Side-chain swaps in an antibody against a cupin domain-containing protein

The target is a cupin domain-containing protein from the Bacteroidota/Chlorobiota group: MNTTISETKTPNLKVSKKGNTFKILEVTAETDALMPPHLSTNEAVVIVQEGDAVLEINGTTNHLTQNDVFVVPAATAHTLSIKSKFKAVVIMELDSQIEFVN

The starting antibody Fv, numbered sequentially along each chain: VH: EVQLQQSGAELVKPGASVKLSCTSSGFDLKNYLAQWVKQRPEEGLEWIGRIDPDTRLTKYDPKFQGKATITVDTSSNTAYLQLNSLTSEDTALYYCTRYDLLSFPGKEYWGQGTLVTVSA VL: DIQMTQSPASLSASVGETVTITCRASGNINNKLSWFQQKQGKSPQLLVYSARFLADGVPSRFSGSGSGTQYSLKINSLQPEDFGTYYCQHYDPNTRTFGGGTKLEIK

Folding the sequences together gives this model.
């Protein structure tokens, strides 16, 4: 056993529903969770159900709150910083993948 | 390491049917699609189709409509490929795959393949 | 329907060389392309998805590139374990279409 560095808590993702063309992910997170730089390979639609988060993309800061809808462009790096207990659904193509950016 | 275990080789007569199986453990039904791929000797890979094990929704390549039927038994985490009205064109190695819908980075698992030989 | 044309059909190279395999689609596939490696007697393994992203566990000497109808897989500093057959695959929600394959022989 080595390092004692605490990791920043990340949001939890799961597949909630699938269709023939799309999948719907459920995203849940505690306050102060961080999704570090990442992208989805295809467009993703984010619909906030609870709480607040900040989505940074292309140098722009986007505050997301309940009932907001945000379209993340394909293959575009962004971060998600959770400001309060958070829940969202994310709709993307069935074959879309999430990749962390180094 | 996650592995897909396919059923053993089949030797069958023309006109018969065959049902191949592919079993795994550790997959959540909501997180994957089960797929089948054909490979004939000296030929490339051909996608047959897929099933969503949670909803049972299927998609097939048009070339396999009527030839292939994909099903799943979720209690045993097993996907099946049934091939009907076998001919010599059906002699091939058949792979099952699992496409993971939530891996980071992307992941696709392949079974070891099942050889089907159609011989009179 | 999208047709995938892969070239070359076969390729010989020495350990340490850099090789490039190409795949052409009959229409724009918007980076919905994977690369697979199949070693003799083994099942295919995913190398690259969405044209440029490495699958889990794939060494960084592999890279994918391209856009529109033209795509490439590059293997830097070829290793003995890279011998085998490589396939591109176009994918979408309705179907998947493989290229004809490239047999890579290492000499």

All structures and outcomes here come from computed models of the binding interface, not from measurements.

1. Heavy K30M with light K32R/Y49K ranks higher than the start and becomes the working design. In CDR-H1, M30 keeps the backbone hydrogen bond to target K18 and adds packing against target V15 and S16. In CDR-L1, R32 preserves the salt bridge to target E93. Framework residue light K49 trades the tyrosine's contacts with target Q97 and E99 for a salt bridge to target D95, while heavy Y32 loses its backbone bond to target K18. The added packing and charge pairing may both help, but their shares cannot be separated.

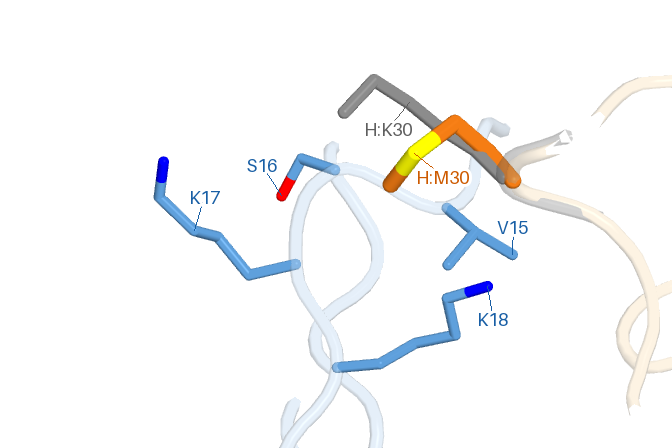
Heavy K30M beside target V15, S16, K17 and K18, with the old side chain gray, the new one orange and the target blue. The close-ups each come from a single predicted structure, whose polar contacts are dashed; only those that persist from model to model count as bonds in the text.

2. Heavy L57I/Y99F with light D92I ranks lower than the working design. Without its hydroxyl, CDR-H3 residue F99 rests against target D95 and Q97 but hydrogen-bonds to neither. In CDR-H2, I57 only grazes target N20, and heavy R50 loses its bond to that residue's backbone. Light 92, already marginal, drops out of contact. The lost polar contacts may outweigh a new salt bridge between heavy D54 and target K18.

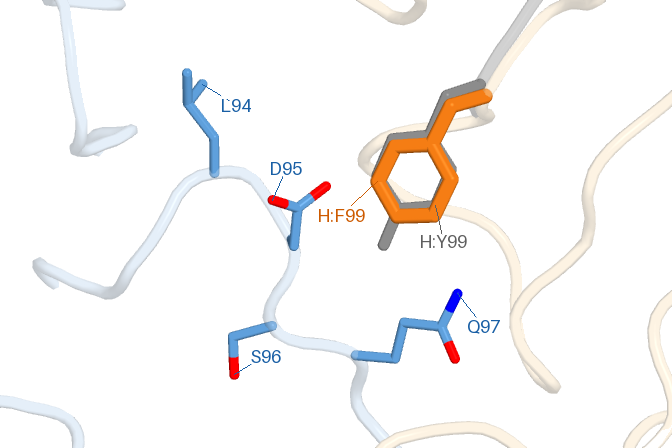
Heavy Y99F with target L94, D95, S96 and Q97.

3. Heavy P105A with light F53L also ranks lower. In CDR-L2, leucine still meets target T41 and E99 but misses L39, which the ring reached. Heavy 105 is peripheral either way, although removing a proline may loosen CDR-H3. Heavy L57 also slips off target N20, and heavy L102 off target K14. Neither swap can be blamed alone.

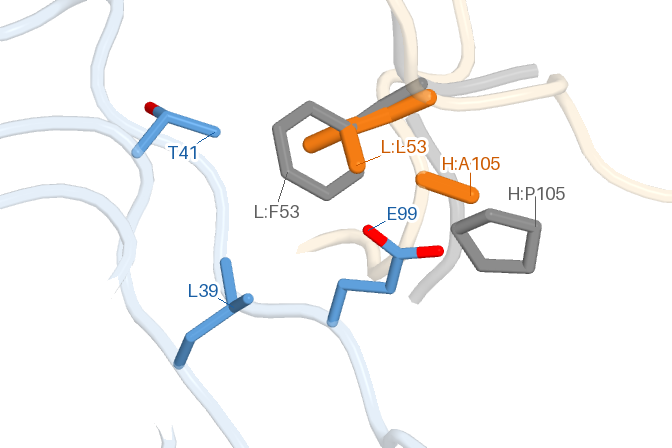
Light F53L and heavy P105A, shown with target L39, T41 and E99.

4. Heavy Y99G with light K49Y ranks far lower, and the model cannot place the antibody reliably. The pair removes the tyrosine that bonded to target D95 and Q97 along with the lysine that paired with D95. Stripping both partners from that aspartate is a plausible cause, but there are no trustworthy new contacts to confirm it.

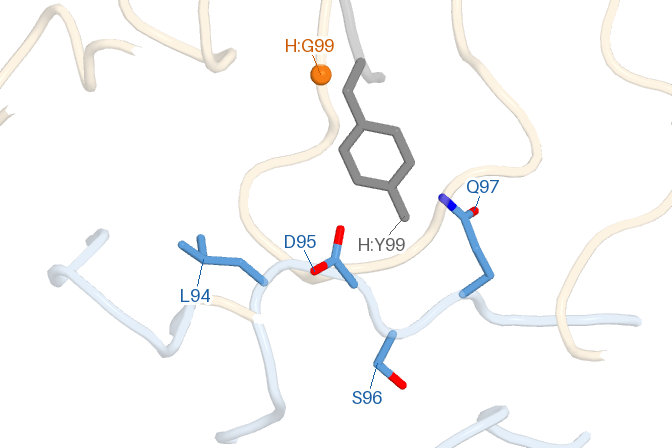
Heavy Y99G, laid onto the earlier design's pose, with target L94, D95, S96 and Q97.

5. Heavy L57E/Y99W ranks far below the working design. Tryptophan still lies against target D95 but makes neither of the tyrosine's hydrogen bonds, so a larger ring seems a poor substitute. Glutamate puts a charge where leucine leaned on target N20 and keeps only faint contact there. Either change could contribute.

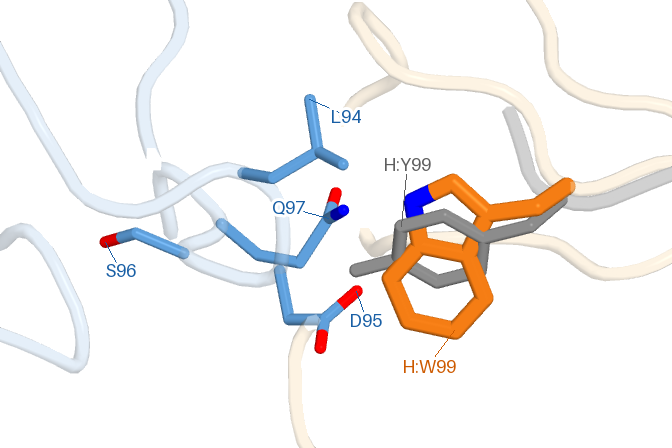
Heavy Y99W near target L94, D95, S96 and Q97.

6. With heavy M30L/F104L, the design ranks lower and the antibody shifts on the target. L30 keeps target S16 and the backbone bond to K18 but no longer reaches V15, which heavy N31 picks up. In CDR-H3, L104 still meets target I98 and F100. Heavy R50 and L57 lose hold of target N20, so the cost may lie in the altered seating.

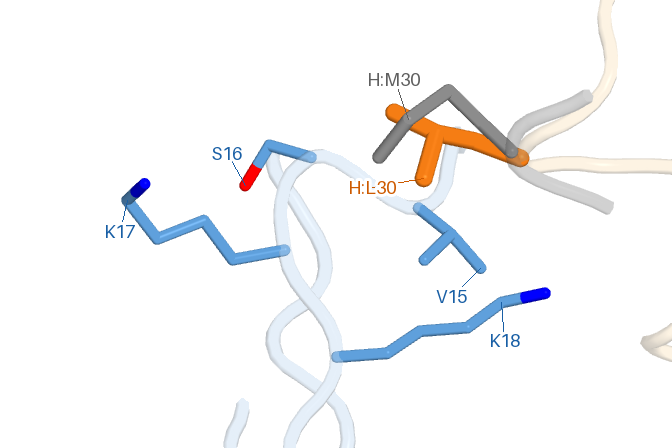
Heavy M30L alongside target V15, S16, K17 and K18.

7. Heavy Y32T/L33I ranks higher, and both CDR-H1 swaps are carried forward. Their own contacts do not explain the gain: T32 gives up a faint touch on target K18, and I33 only brushes target L94, as leucine did. Nearby, heavy D54 gains a salt bridge to target K18, so the benefit may be indirect. Heavy Y99 loses its hydrogen bonds and its packing against target D95, which cautions against treating those contacts as essential.

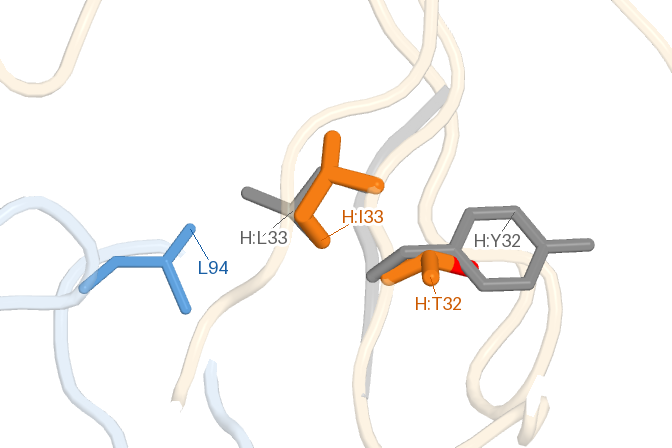
Heavy L33I and Y32T with target L94.

8. Heavy L29D ranks about level with the working design and is not kept. This CDR-H1 position goes from grazing target K18 to bonding with it through the backbone, but the new carboxylate forms no salt bridge. Heavy R50 and T58 also gain hydrogen bonds to target N20. Extra bonds in a model do not necessarily improve its rank.

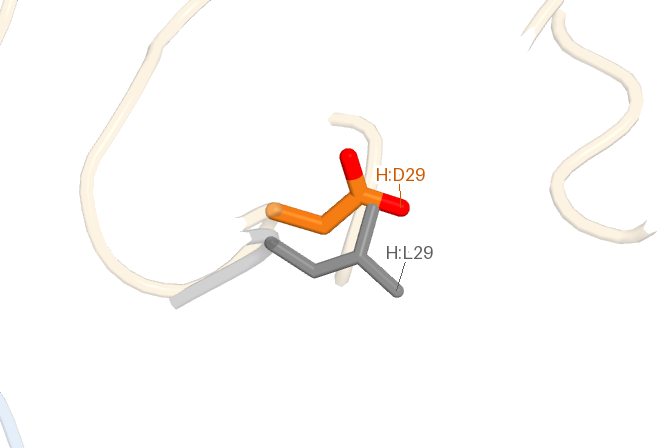
Heavy L29D, with no target residue close enough to be drawn.

9. Heavy D52G ranks far lower. The CDR-H2 aspartate lay against target K18 and formed a salt bridge with it, whereas glycine offers no lasting contact. New contacts from heavy I33 to target K18, heavy L101 to target K23 and light K49 to target D95 do not compensate. Because this swap stands alone, it is good evidence for the aspartate's value, probably as a well-placed counter-charge.

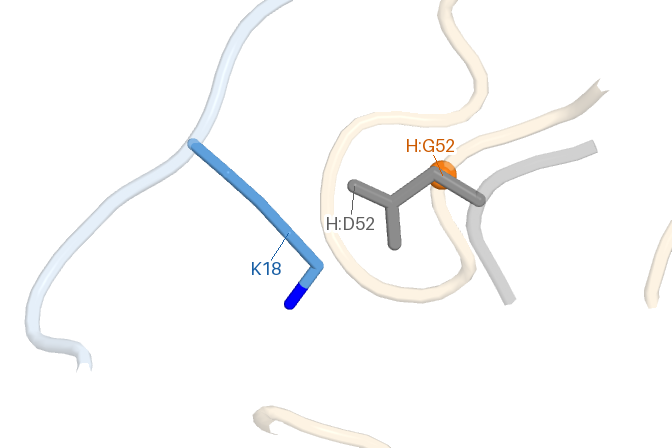
Heavy D52G next to target K18.

10. Heavy S103L with light F53M falls far lower in rank. L103 gains a backbone bond to target Q97, and its CDR-H3 neighbours add contacts with target Q97 and I98. M53 keeps only target T41 of the ring's partners. Meanwhile heavy R50, L57 and K59 all let go of target N20, suggesting that a closer fit at CDR-H3 comes at the expense of CDR-H2.

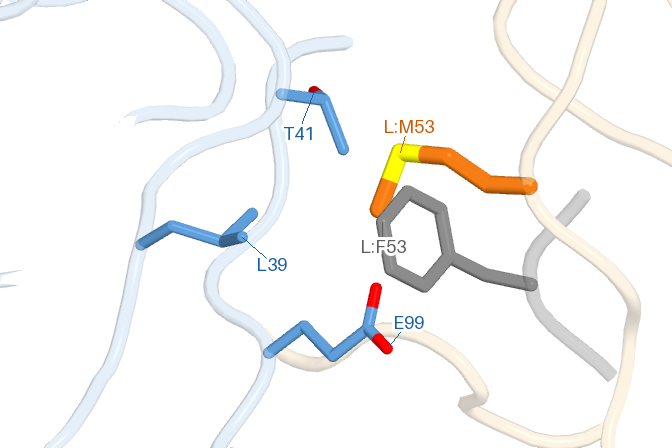
Light F53M with target L39, T41 and E99.

11. Heavy G106A ranks higher and joins the working design. Like glycine, alanine only skims target Q97 and E99, but light K49 gains a hydrogen bond to the backbone of target D95. Alanine restricts backbone motion, so it may steady CDR-H3, though the contacts cannot establish this.

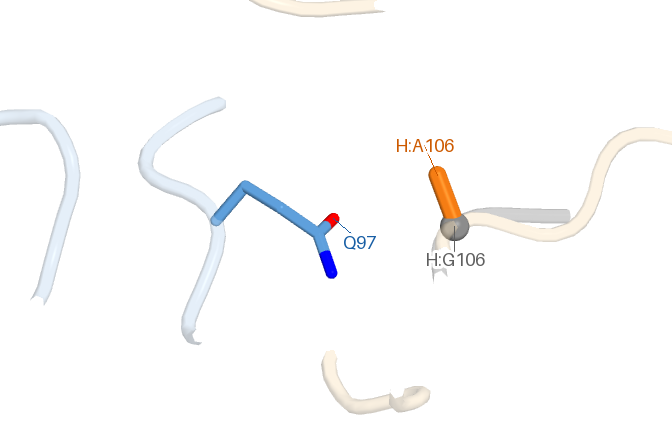
Heavy G106A near target Q97.

12. Heavy D52W/K59R/L102M ranks far lower. W52 lies against target K18 and L94 and bonds to the backbone of G19, but gives up the salt bridge. R59 meets target N20 as lysine did, while CDR-H3 residue M102 retains target L13, V15 and L25 and misses K14. Heavy T55 and L57 also lose their packing. Given step 9, losing the aspartate is the likeliest cause.

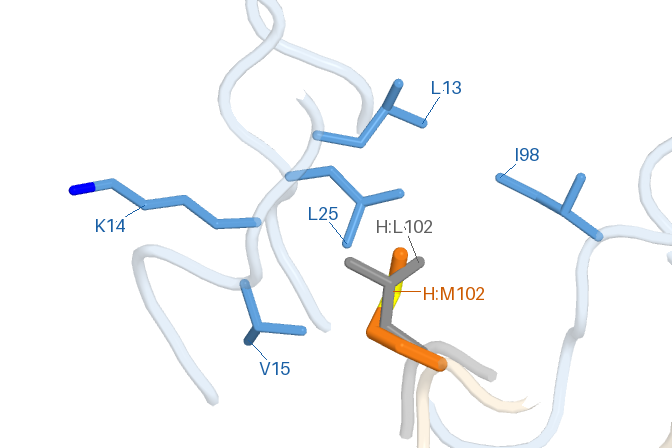
Heavy L102M among target L13, K14, V15, L25 and I98.

13. Heavy L101P/L102Y with light Y91G ranks far lower, with the antibody in a different pose. L101 had nestled against target K18 and L94 and bonded through its backbone to K23; proline, which lacks a backbone NH, keeps none of this. Y102 meets target V15, L25 and I98 and bonds to K23, but leaves L13 and K14. In CDR-L3, glycine removes the ring that lay against target D95. Too many supports change together to single one out.

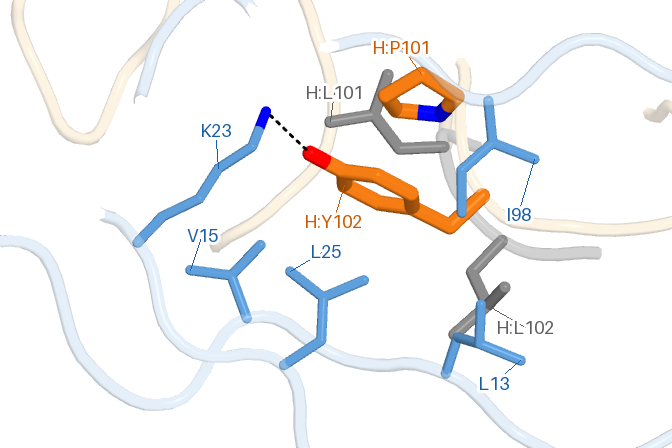
Heavy L102Y and L101P with target L13, V15, K23, L25 and I98, the old binder laid onto the new pose.

14. Light F53G leaves the rank essentially unchanged, so the working design keeps phenylalanine. The ring's packing against target L39, T41 and E99 shrinks to a faint touch on E99, while light S50 gains a hydrogen bond to target T41. The ring appears dispensable, so its lost contacts are a weak explanation for steps 3 and 10. The heavy swaps, or a poor fit of the replacements, may matter more there.

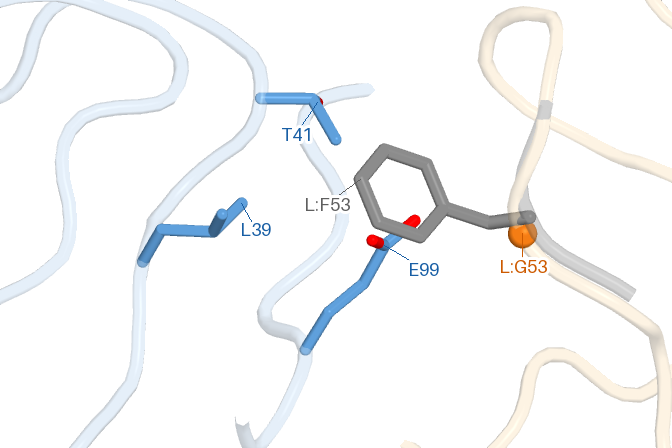
Light F53G facing target L39, T41 and E99.

15. Heavy F104Y ranks about the same as the working design and is not adopted. Tyrosine stays against target F100, loses target I98 and finds no hydrogen bond for its hydroxyl. The position tolerates this second aromatic residue without any evident benefit.

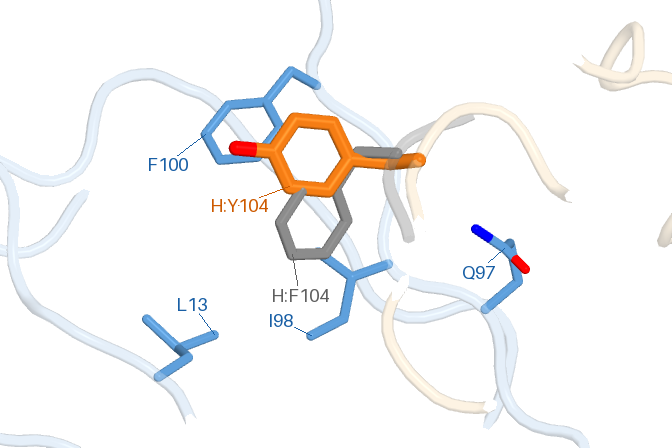
Heavy F104Y with target L13, Q97, I98 and F100.

16. Light R96N ranks far lower. The CDR-L3 arginine formed a salt bridge with target D95, and the shorter, neutral asparagine makes no sustained contact. Heavy R50 pairs with that aspartate instead, but heavy K59 leaves target N20, and the bonds from heavy S103 to target Q97 and light K49 to target D95 disappear. This single swap suggests that the position of the positive charge matters, since another arginine does not make up for it.

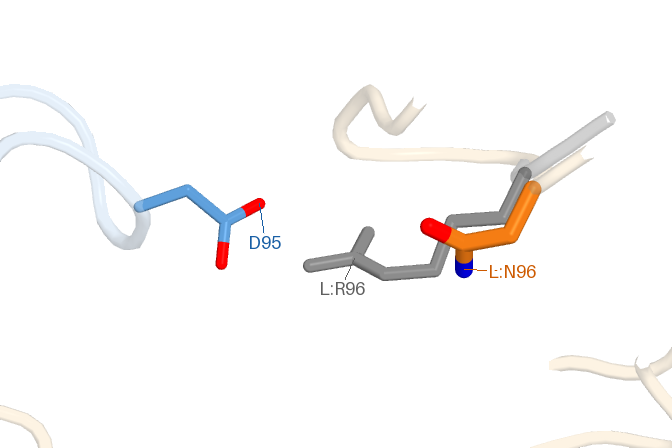
Light R96N beside target D95.

17. Heavy L102E with light F53K ranks far lower. E102 still meets target K14 and V15 and bonds to the V15 backbone, but abandons target L13 and L25. K53 keeps only target E99, without forming a salt bridge, and heavy D54 and T55 lose contacts with target K18. Since light 53 tolerated glycine, placing a charge on the greasy patch at heavy 102 is the likelier problem.

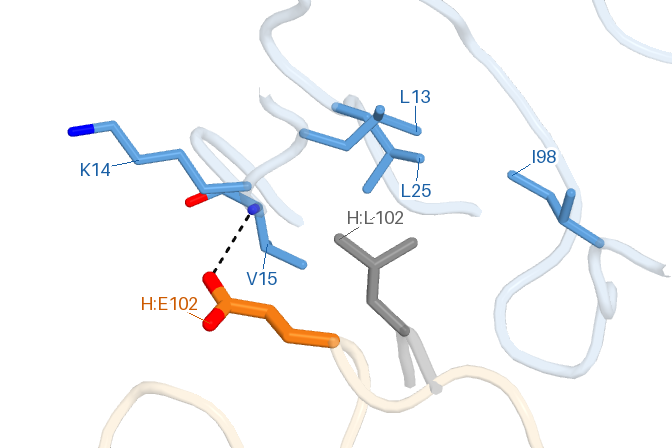
Heavy L102E with target L13, K14, V15, L25 and I98.

The best design is the working design from step 11, carrying heavy K30M/Y32T/L33I/G106A and light K32R/Y49K. It ranks far higher than the start, and its interface is predicted with confidence.

Its sequence is: VH: EVQLQQSGAELVKPGASVKLSCTSSGFDLMNTIAQWVKQRPEEGLEWIGRIDPDTRLTKYDPKFQGKATITVDTSSNTAYLQLNSLTSEDTALYYCTRYDLLSFPAKEYWGQGTLVTVSA VL: DIQMTQSPASLSASVGETVTITCRASGNINNRLSWFQQKQGKSPQLLVKSARFLADGVPSRFSGSGSGTQYSLKINSLQPEDFGTYYCQHYDPNTRTFGGGTKLEIK

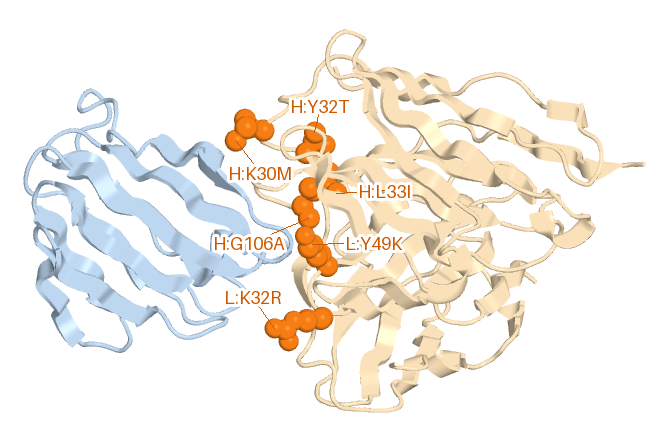
The whole final complex, with the target pale blue, the binder pale orange and side chains that differ from the start as orange spheres.

Against this target, the predictions most clearly favor two charge pairs: an aspartate at heavy 52 facing target K18, and an arginine at light 96 facing target D95. Heavy D54 reinforces the first, while heavy Y99 and light Y91 and K49 surround the second. Light R32 supplies a further positive charge for target E93.

The models also favor hydrophobic side chains in CDR-H3: leucine at heavy 101 against target K18 and L94, leucine at heavy 102 over target L13, V15 and L25, and an aromatic ring at heavy 104 against target F100. The support for both leucines, and for tyrosine at heavy 99, comes from combined swaps and is less certain. Methionine at heavy 30 suits the strand around target S16, and alanine is preferred to glycine at heavy 106. Light 53 and heavy 29 each tolerate a drastic swap, with no gain.

The predictions argue against removing either key charge, placing a charged residue on the hydrophobic patch, or introducing proline at heavy 101. They also disfavor changes that draw heavy R50, L57 and K59 away from target N20, a loss that recurs among the lower-ranking designs.